Client: I have a minibinder designed against a GDSL esterase/lipase from flowering plants (Mesangiospermae).

The target is: MMTQRGEVAAVSRLRGALFSVTMGSNDFINNYLVPVLSVPERAVTPPEAFINGMIAKYRQQLIVRRLYLLDARKIVVVNVGPIGCIPYLRDIMTTGAGACAEFPNQLAQSFNRKLRAVVTELGAGLGGSRFVYADVYRIVSDLIANYKSHGFEVADSACCYVGGRFGGLAPCGPTSSYCADRSKYVFWDAYHPSDAANVLIASRILDGDPADISPVNVRQLLFD

The starting binder is: MSLKEKVIKRIKEVLGEDVEVVQNPKNPNVFEVKSDNPDHPRAIGKVRKIDGKDFVLIAALPGEVTPEGIPISMLVPLDKD

A model of the two together, with the target as the first chain:
């Protein structure tokens, strides 16, 4: 009785809350790309099979027991960014200057197409819930391609680094070197955007047009 | 009720009354969430103001693995009433 009353009250209080669901970048890196680079090619899971498995898992968690049972009504689904552009994957896959690793980005784009279809399906089928799709792949790709117009000086290399042409060979740690002005770098370390980049990404998720986030942005989702 | 008290109350309503919520002394907008249960993922709360309204962003710390798999953060209004 008391537990059920408490659960109902907590559920009602979360209906105004925004839930942000982010899956993909760490899963691609840790659960596919790292194992693929570590094993013989002949033993490698086909990319389509891996992507379909991730989509099935993501769909299950989005529909299911966790989000809907929490009575989540405002849900932002954040896609996979251009992971082939992070300093880690540039270094491991030995890209040329200014070039992103193509295969990781192709994986991300294939997953993102299927993810968008799932978000559209769930928005149509789960009455009372509002799903929005945040295209971080597009947003981060723009920051990298047009980095100077966004106030950055460096878009391919980590400010905090241990080694590698792009500073991507190991995570930032206590003995790392770092650049003079982190606000001029798109990437803080081998894996992560800088604080300045994250502010720009957050701004486009909050106030972006439909190309960045659809069908409405986060400000509209919170306040309309 | 103070903003600090509202934030602590809200985090406990979301994560359970048995969690301990401690404001960071060096950054008053940051709240650390602790639990005696070693199976609970570590979490952090961050105060946000958007269009004059106060929210708390509740997120698992980076690298925490949840039993259910998908990392979720929540932006929860402090004032529902």
């Amino acid at each position: 009785m008391m537990t059920q009353r408490g659960e109902v009250a907590a559920v009602s209080r979360l209906r105004g809350a925004l839930f942000s669901v982010t899956m993909g970048s760490n899963d691609f890196i840790n659960n596919y790309l790292v194992p693929v680079l570590s094993v013989p090619e002949r033993a490698v899971t086909p990319p389509e099979a891996f992507i379909n498995g991730m989509i099935a898992k993501y769909r299950q968690q989005l529909i299911v027991r966790r989000l809907y049972l929490l009575d989540a009504r405002k849900i932002v689904v954040v896609n996979v960014g251009p992971i082939g552009c992070i300093p880690y994957l540039r270094d491991i896959m030995t890209t040329g200057a200014g070039a992103c690793a193509e295969f990781p980005n192709q994986l991300a784009q294939s997953f993102n197409r299927k993810l968008r279809a799932v978000v559209t399906e769930l928005g149509a089928g789960l009455g009372g819930s509002r799903f929005v799709y945040a295209d971080v792949y597009r947003i981060v790709s723009d920051l990298i391609a047009n980095y100077k117009s966004h106030g950055f000086e460096v878009a391919d290399s980590a400010c905090c680094y241990v080694g590698g042409r792009f500073g991507g060979l190991a995570p930032c740690g206590p003995t790392s070197s770092y650049c003079a002005d982190r606000s001029k770098y798109v990437f803080w370390d081998a894996y992560h955007p800088s604080d300045a980049a994250n502010v720009l990404i957050a701004s486009r998720i909050l106030d972006g047009d439909p190309a960045d986030i659809s069908p409405v942005n986060v400000r509209q989702l919170l306040f309309d | 009720m103070s903003l600090k008290e509202k934030v602590i109350k809200r985090i406990k309503e979301v994560l359970g009354e048995d969690v301990e919520v401690v404001q960071n002394p060096k950054n008053p907008n940051v709240f650390e969430v602790k639990s005696d249960n070693p199976d609970h993922p570590r979490a952090i709360g961050k105060v946000r103001k958007i269009d004059g309204k106060d929210f708390v962003l509740i997120a698992a710390l980076p690298g925490e693995v949840t039993p259910e798999g998908i990392p979720i953060s929540m932006l929860v209004p402090l004032d529902k009433d």

How does it sit?

Consultant: The structures and binding outcomes here are all computed predictions, not measurements. I label target residues as such; all others belong to the binder.

The binder's fifth strand pairs with a target strand, through backbone hydrogen bonds from S73 to target S20 and from L75 to target L18. Along it, I70 rests against target Y58 and Q61, M74 against target F19, and V76 and P77 around target A17. I50, K53, F55 and L75 gather at target L222 and F223, while D51 forms a salt bridge with target R219. R10 and E13 in the first helix, along with K80, meet target R13.

Client: What happens with R10→Q and I70→Y?

Consultant: The pair is predicted to be tolerated, with no gain, so the parent stays. Q10 still hydrogen-bonds to target R13. The larger Y70 keeps target Q61 but trades target Y58 for R65 as the binder shifts, so contacts seem to be exchanged without net benefit.

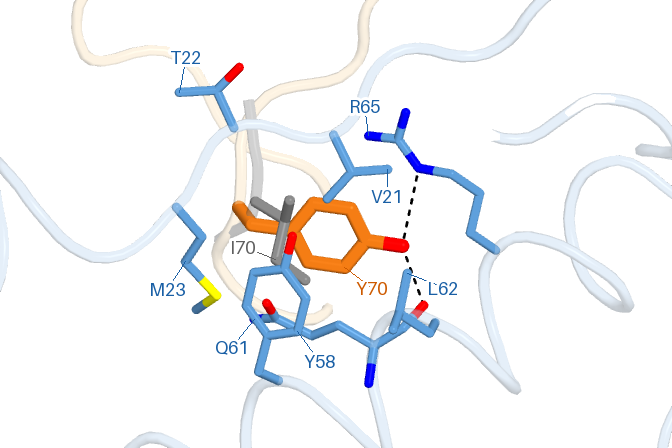
I70→Y near target Y58, Q61 and R65, with the old side chain gray, the new one orange and target residues blue. Only one of the repeated predictions is pictured each time, with dashes for its possible hydrogen bonds; the text follows the consensus of the predictions, so the two can differ.

Client: And I50→V with K53→R?

Consultant: That design ranks worse. Both original strand residues lie against target F223. Shortening I50 might loosen that packing, but the variant has no reliable placement, and neither edit can be singled out.

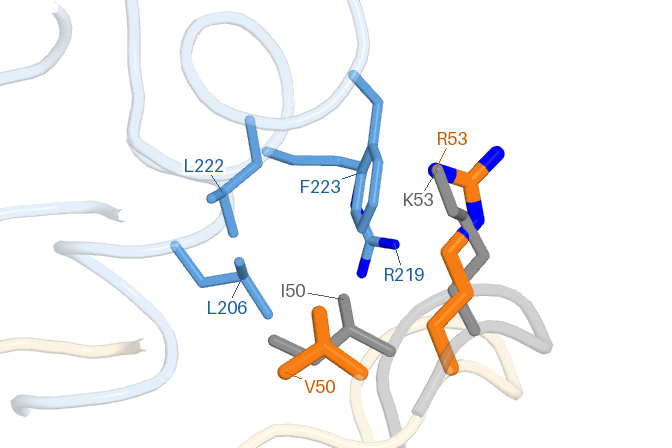
I50→V and K53→R beside target R219, L222 and F223.

Client: What about P71→R?

Consultant: The modelled interface improves, and this becomes the parent. P71 only grazes the target strand, whereas R71 makes a backbone hydrogen bond with target T22. The binder shifts, and G69 also pairs with target G24. Proline lacks an amide hydrogen and restricts the backbone, so replacing it plausibly lets the strand pairing extend.

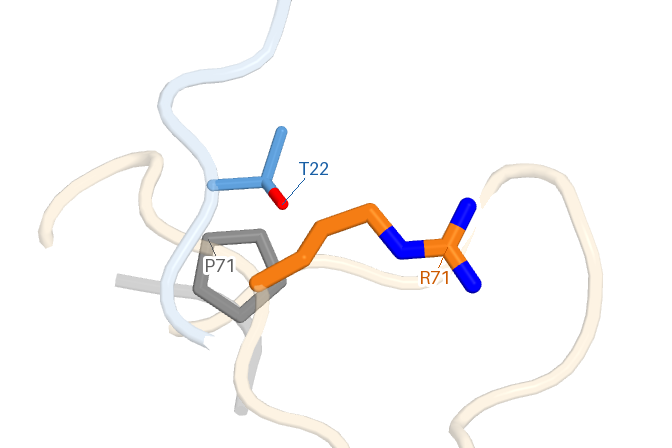
P71→R next to target T22.

Client: How does P41→R fare?

Consultant: It ranks better and is carried forward. Neither residue at this loop position keeps a stable contact with the target, and the bond from G69 to target G24 disappears. The contacts don't explain the gain.

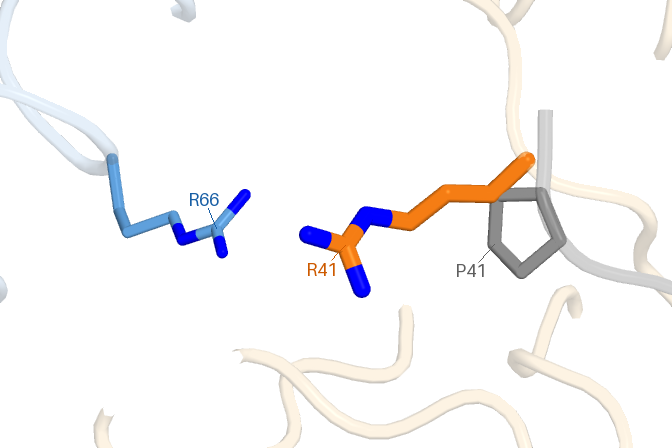
P41→R with target R66.

Client: What does I72→W do?

Consultant: It is predicted to be severely damaging. I72, in the pairing strand, only brushes target F19, S20 and V21. Tryptophan makes similarly faint contact with target S20 and R65, while E68 loses a hydrogen bond to target Q61. The bulky ring may be hard to accommodate, though no contact establishes that.

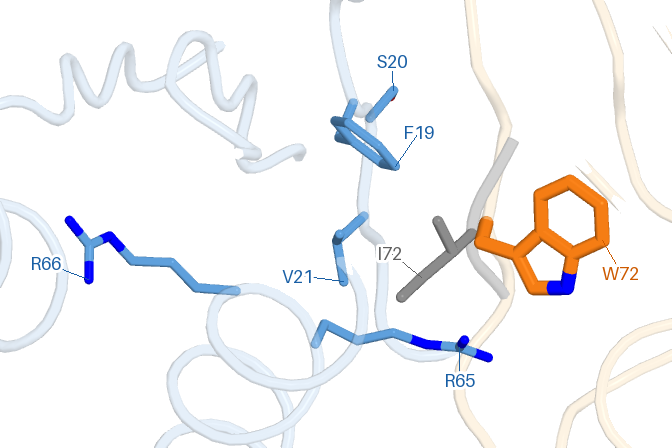
I72→W near target F19, S20, V21 and R65.

Client: Suppose T66→E, S73→T and M74→Y come together?

Consultant: The design ranks far worse, and its placement is uncertain. In the parent, loop residue T66 has no lasting target contact, S73 pairs with target S20, and M74 lies against target F19. Bulkier side chains could disturb that strand, but the edits aren't separated.

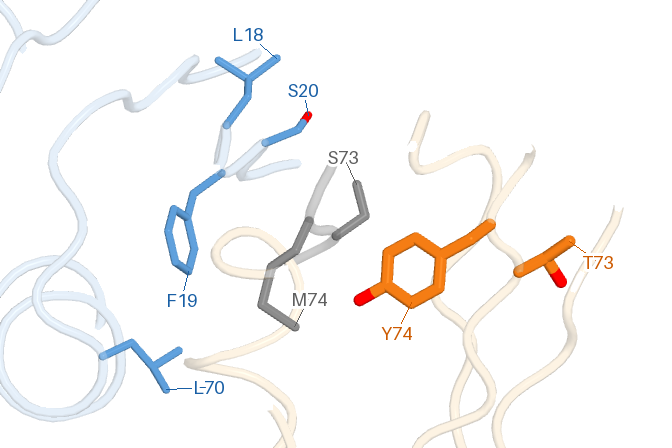
S73→T and M74→Y, overlaid on the parent's pose, near target L18, F19 and S20.

Client: And N29→D with I50→E?

Consultant: The modelled interface deteriorates. Loop position 29 has no consistent target contact either way. E50 still touches target F223 and adds a salt bridge to target R219, but L75 leaves target L222 and E68 loses its bond to target Q61. A charge may suit this hydrophobic patch poorly, although N29→D could also contribute.

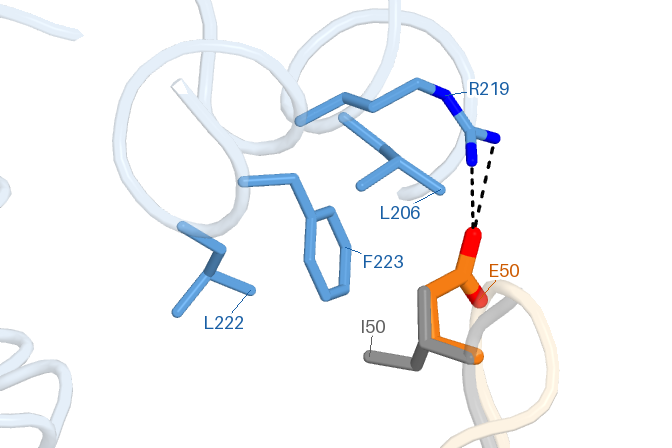
I50→E beside target R219, L222 and F223.

Client: What comes of V19→A?

Consultant: The ranking is essentially unchanged, so the parent is retained. Neither side chain engages the target from this loop. Elsewhere, E68 exchanges its hydrogen bond to target Q61 for a backbone bond to target K57, and V76 leaves target A17.

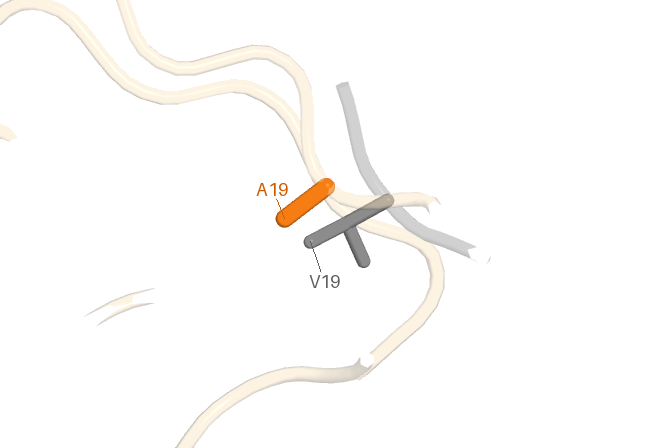
V19→A, with no target residue close enough to draw.

Client: How about R10→K with D51→T?

Consultant: Together they are predicted to be highly damaging. K10 loses the hydrogen bond that arginine makes to the backbone of target R13. Neutral T51 gives up the salt bridge to target R219 and hardly reaches target F223, and L75 loses target L222. Separate patches suffer, so either edit could be responsible.

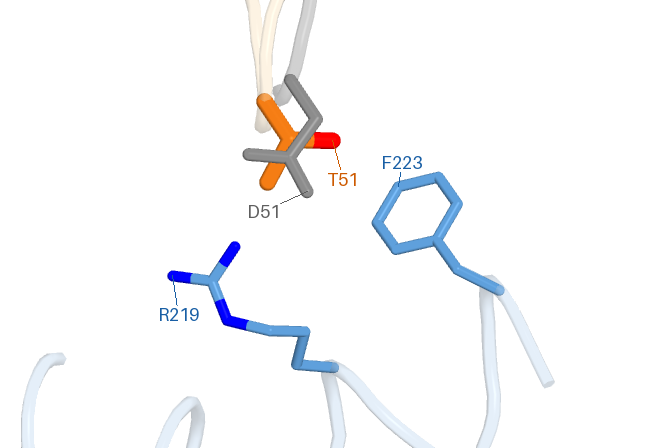
D51→T near target R219 and F223.

Client: And S73→V alone?

Consultant: It ranks far worse. The backbone bond to target S20 survives, but the binder shifts, with I70 gaining target M23 and E68 losing its bond to target Q61. Valine generally suits strands, so the difficulty may be local: its branched bulk, or the missing serine hydroxyl.

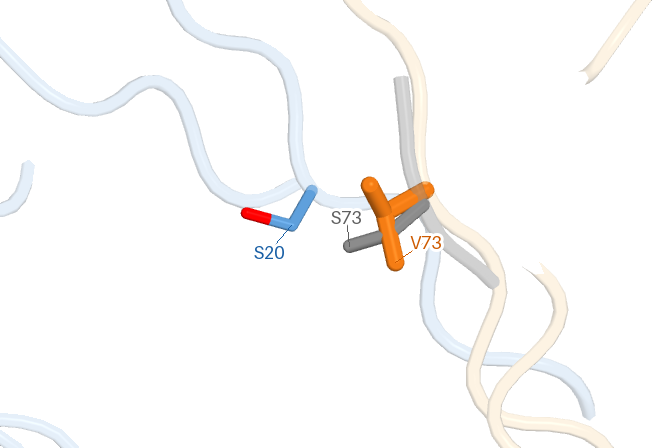
S73→V opposite target S20.

Client: What is the outcome for R71→L?

Consultant: This edit is predicted to be damaging. Leucine keeps the same backbone bond to target T22, so the contacts don't account for the drop. It suggests that arginine offers more than the absence of proline, perhaps through its charge or polarity.

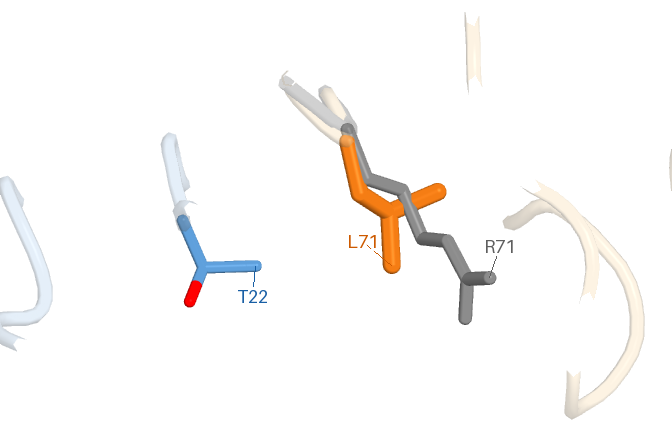
R71→L next to target T22.

Client: What about E68→W, I70→N and M74→E?

Consultant: That design ranks far worse, with no dependable binding arrangement. In the parent, E68 meets target K57 and Q61, I70 meets target Y58 and Q61, and M74 meets target F19. Putting polar groups against those aromatic rings is a plausible cost, but tryptophan in the loop could matter too.

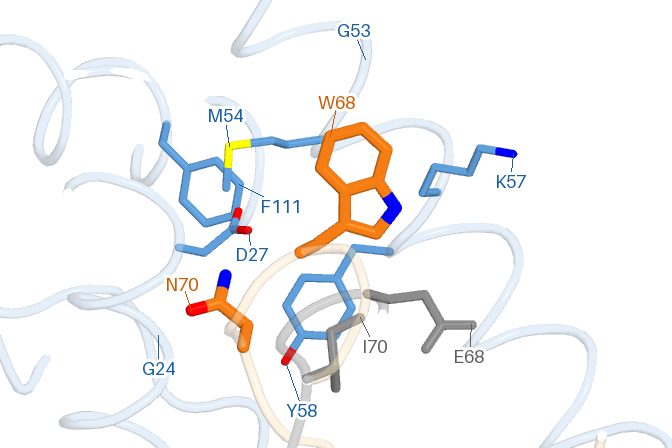
E68→W and I70→N near target M54, K57 and Y58.

Client: And T66→D?

Consultant: It is predicted to be tolerated, without displacing the parent. Neither residue holds a target contact. G69 regains its backbone bond with target G24 while E68 lets go of target Q61, changes that may offset each other.

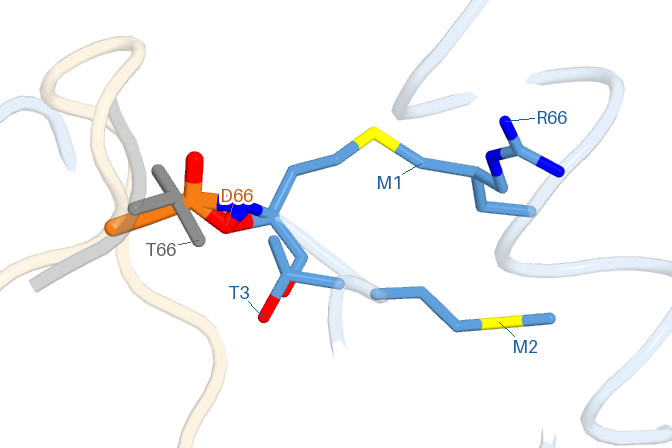
T66→D with target M1, M2, T3 and R66.

Client: How do A60→P and E68→D fare?

Consultant: The pair is predicted to be advantageous and gives the new parent. Position 60, in the fourth strand, has no steady partner on the target before or after. The shorter D68 gives up target Q61 and forms a salt bridge with target K57. Target R66 also gains a salt bridge from D39 and a hydrogen bond from the I70 backbone. These polar contacts may explain the gain, but neither edit earns sole credit.

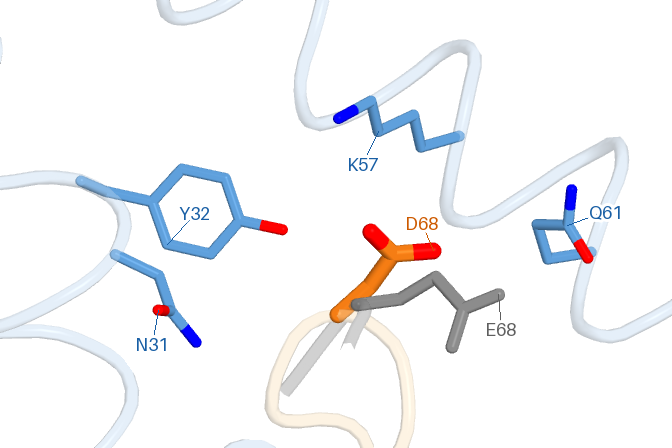
E68→D near target K57 and Q61.

Client: What happens with I50→N and R71→S?

Consultant: The modelled interface deteriorates sharply. Polar N50 scarcely reaches target F223, where isoleucine packs, and L75 loses target L222. S71 keeps the backbone bond to target T22. Lost hydrophobic packing is a likely cost, although R71→L suggests that removing arginine also hurts.

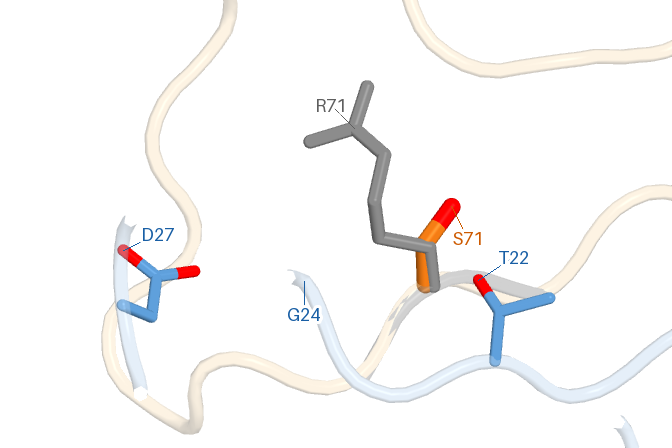
R71→S near target T22, G24 and D27.

Client: And F55→L, G69→I and L75→E?

Consultant: This combination ranks far worse. L55 loses the phenylalanine's contacts with target L222 and F223. E75 still pairs with target L18 but leaves target L222. I69 adds packing against target M54, K57 and Y58 that glycine lacks, while D39 and I70 lose their bonds to target R66. The new packing apparently cannot make up for the losses.

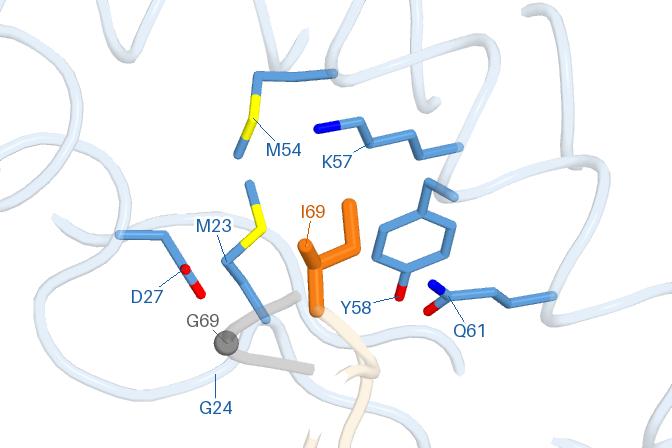
G69→I among target M54, K57, Y58 and Q61.

Client: What about R10→L, V19→A and K80→L?

Consultant: The modelled interface improves, and all three edits are kept. In the parent, R10 only skims target R13, and K80 puts a positive charge close to it. Both leucines pack against that arginine, as does V76, and E13 regains its salt bridge to it. Relief of charge repulsion is a reasonable inference. A19 makes no stable contact and is neutral alone in an earlier parent, which points toward the leucines without separating them.

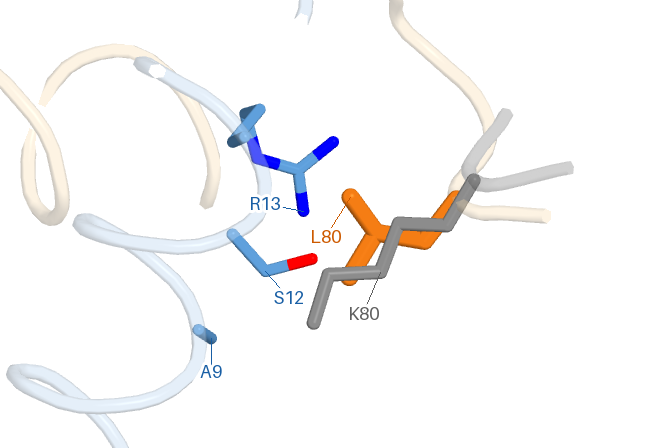
K80→L beside target A9, S12 and R13.

Client: Which design is best overall?

Consultant: That one, which ranks far better than the start and has a confidently predicted interface. It carries R10→L, V19→A, P41→R, A60→P, E68→D, P71→R and K80→L.

Its sequence is: MSLKEKVIKLIKEVLGEDAEVVQNPKNPNVFEVKSDNPDHRRAIGKVRKIDGKDFVLIAPLPGEVTPDGIRISMLVPLDLD

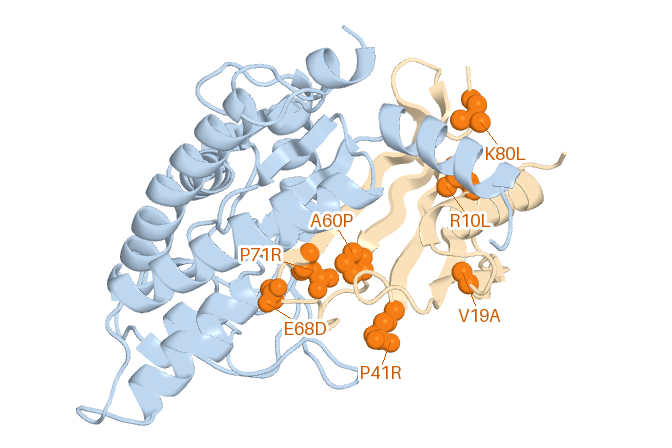
The whole final complex, with the target pale blue, the binder pale orange and side chains that differ from the start as orange spheres.

Client: So what does this target want from a binder?

Consultant: The predictions favor extended backbone pairing, with binder positions 69, 71, 73 and 75 facing target G24, T22, S20 and L18. Side chains matter even when those bonds survive: arginine ranks above proline or leucine at 71, serine well above valine at 73, and isoleucine well above tryptophan at 72.

They also favor hydrophobic cover, with I50, F55 and L75 over target L222 and F223, M74 on target F19, and I70 against target M23, Y58 and L62. Designs that shrink these residues or make them polar rank worse, though each carries several edits.

Around that core, the preferred designs place acidic residues near the target's basic ones: D51 at target R219, D39 at target R66, D68 by target K57 and E13 at target R13. Leucines at 10 and 80 complete the setting for target R13. The predictions argue against crowding that arginine with positive charge, interrupting the strand pairing with proline, or giving up hydrophobic packing for an extra salt bridge.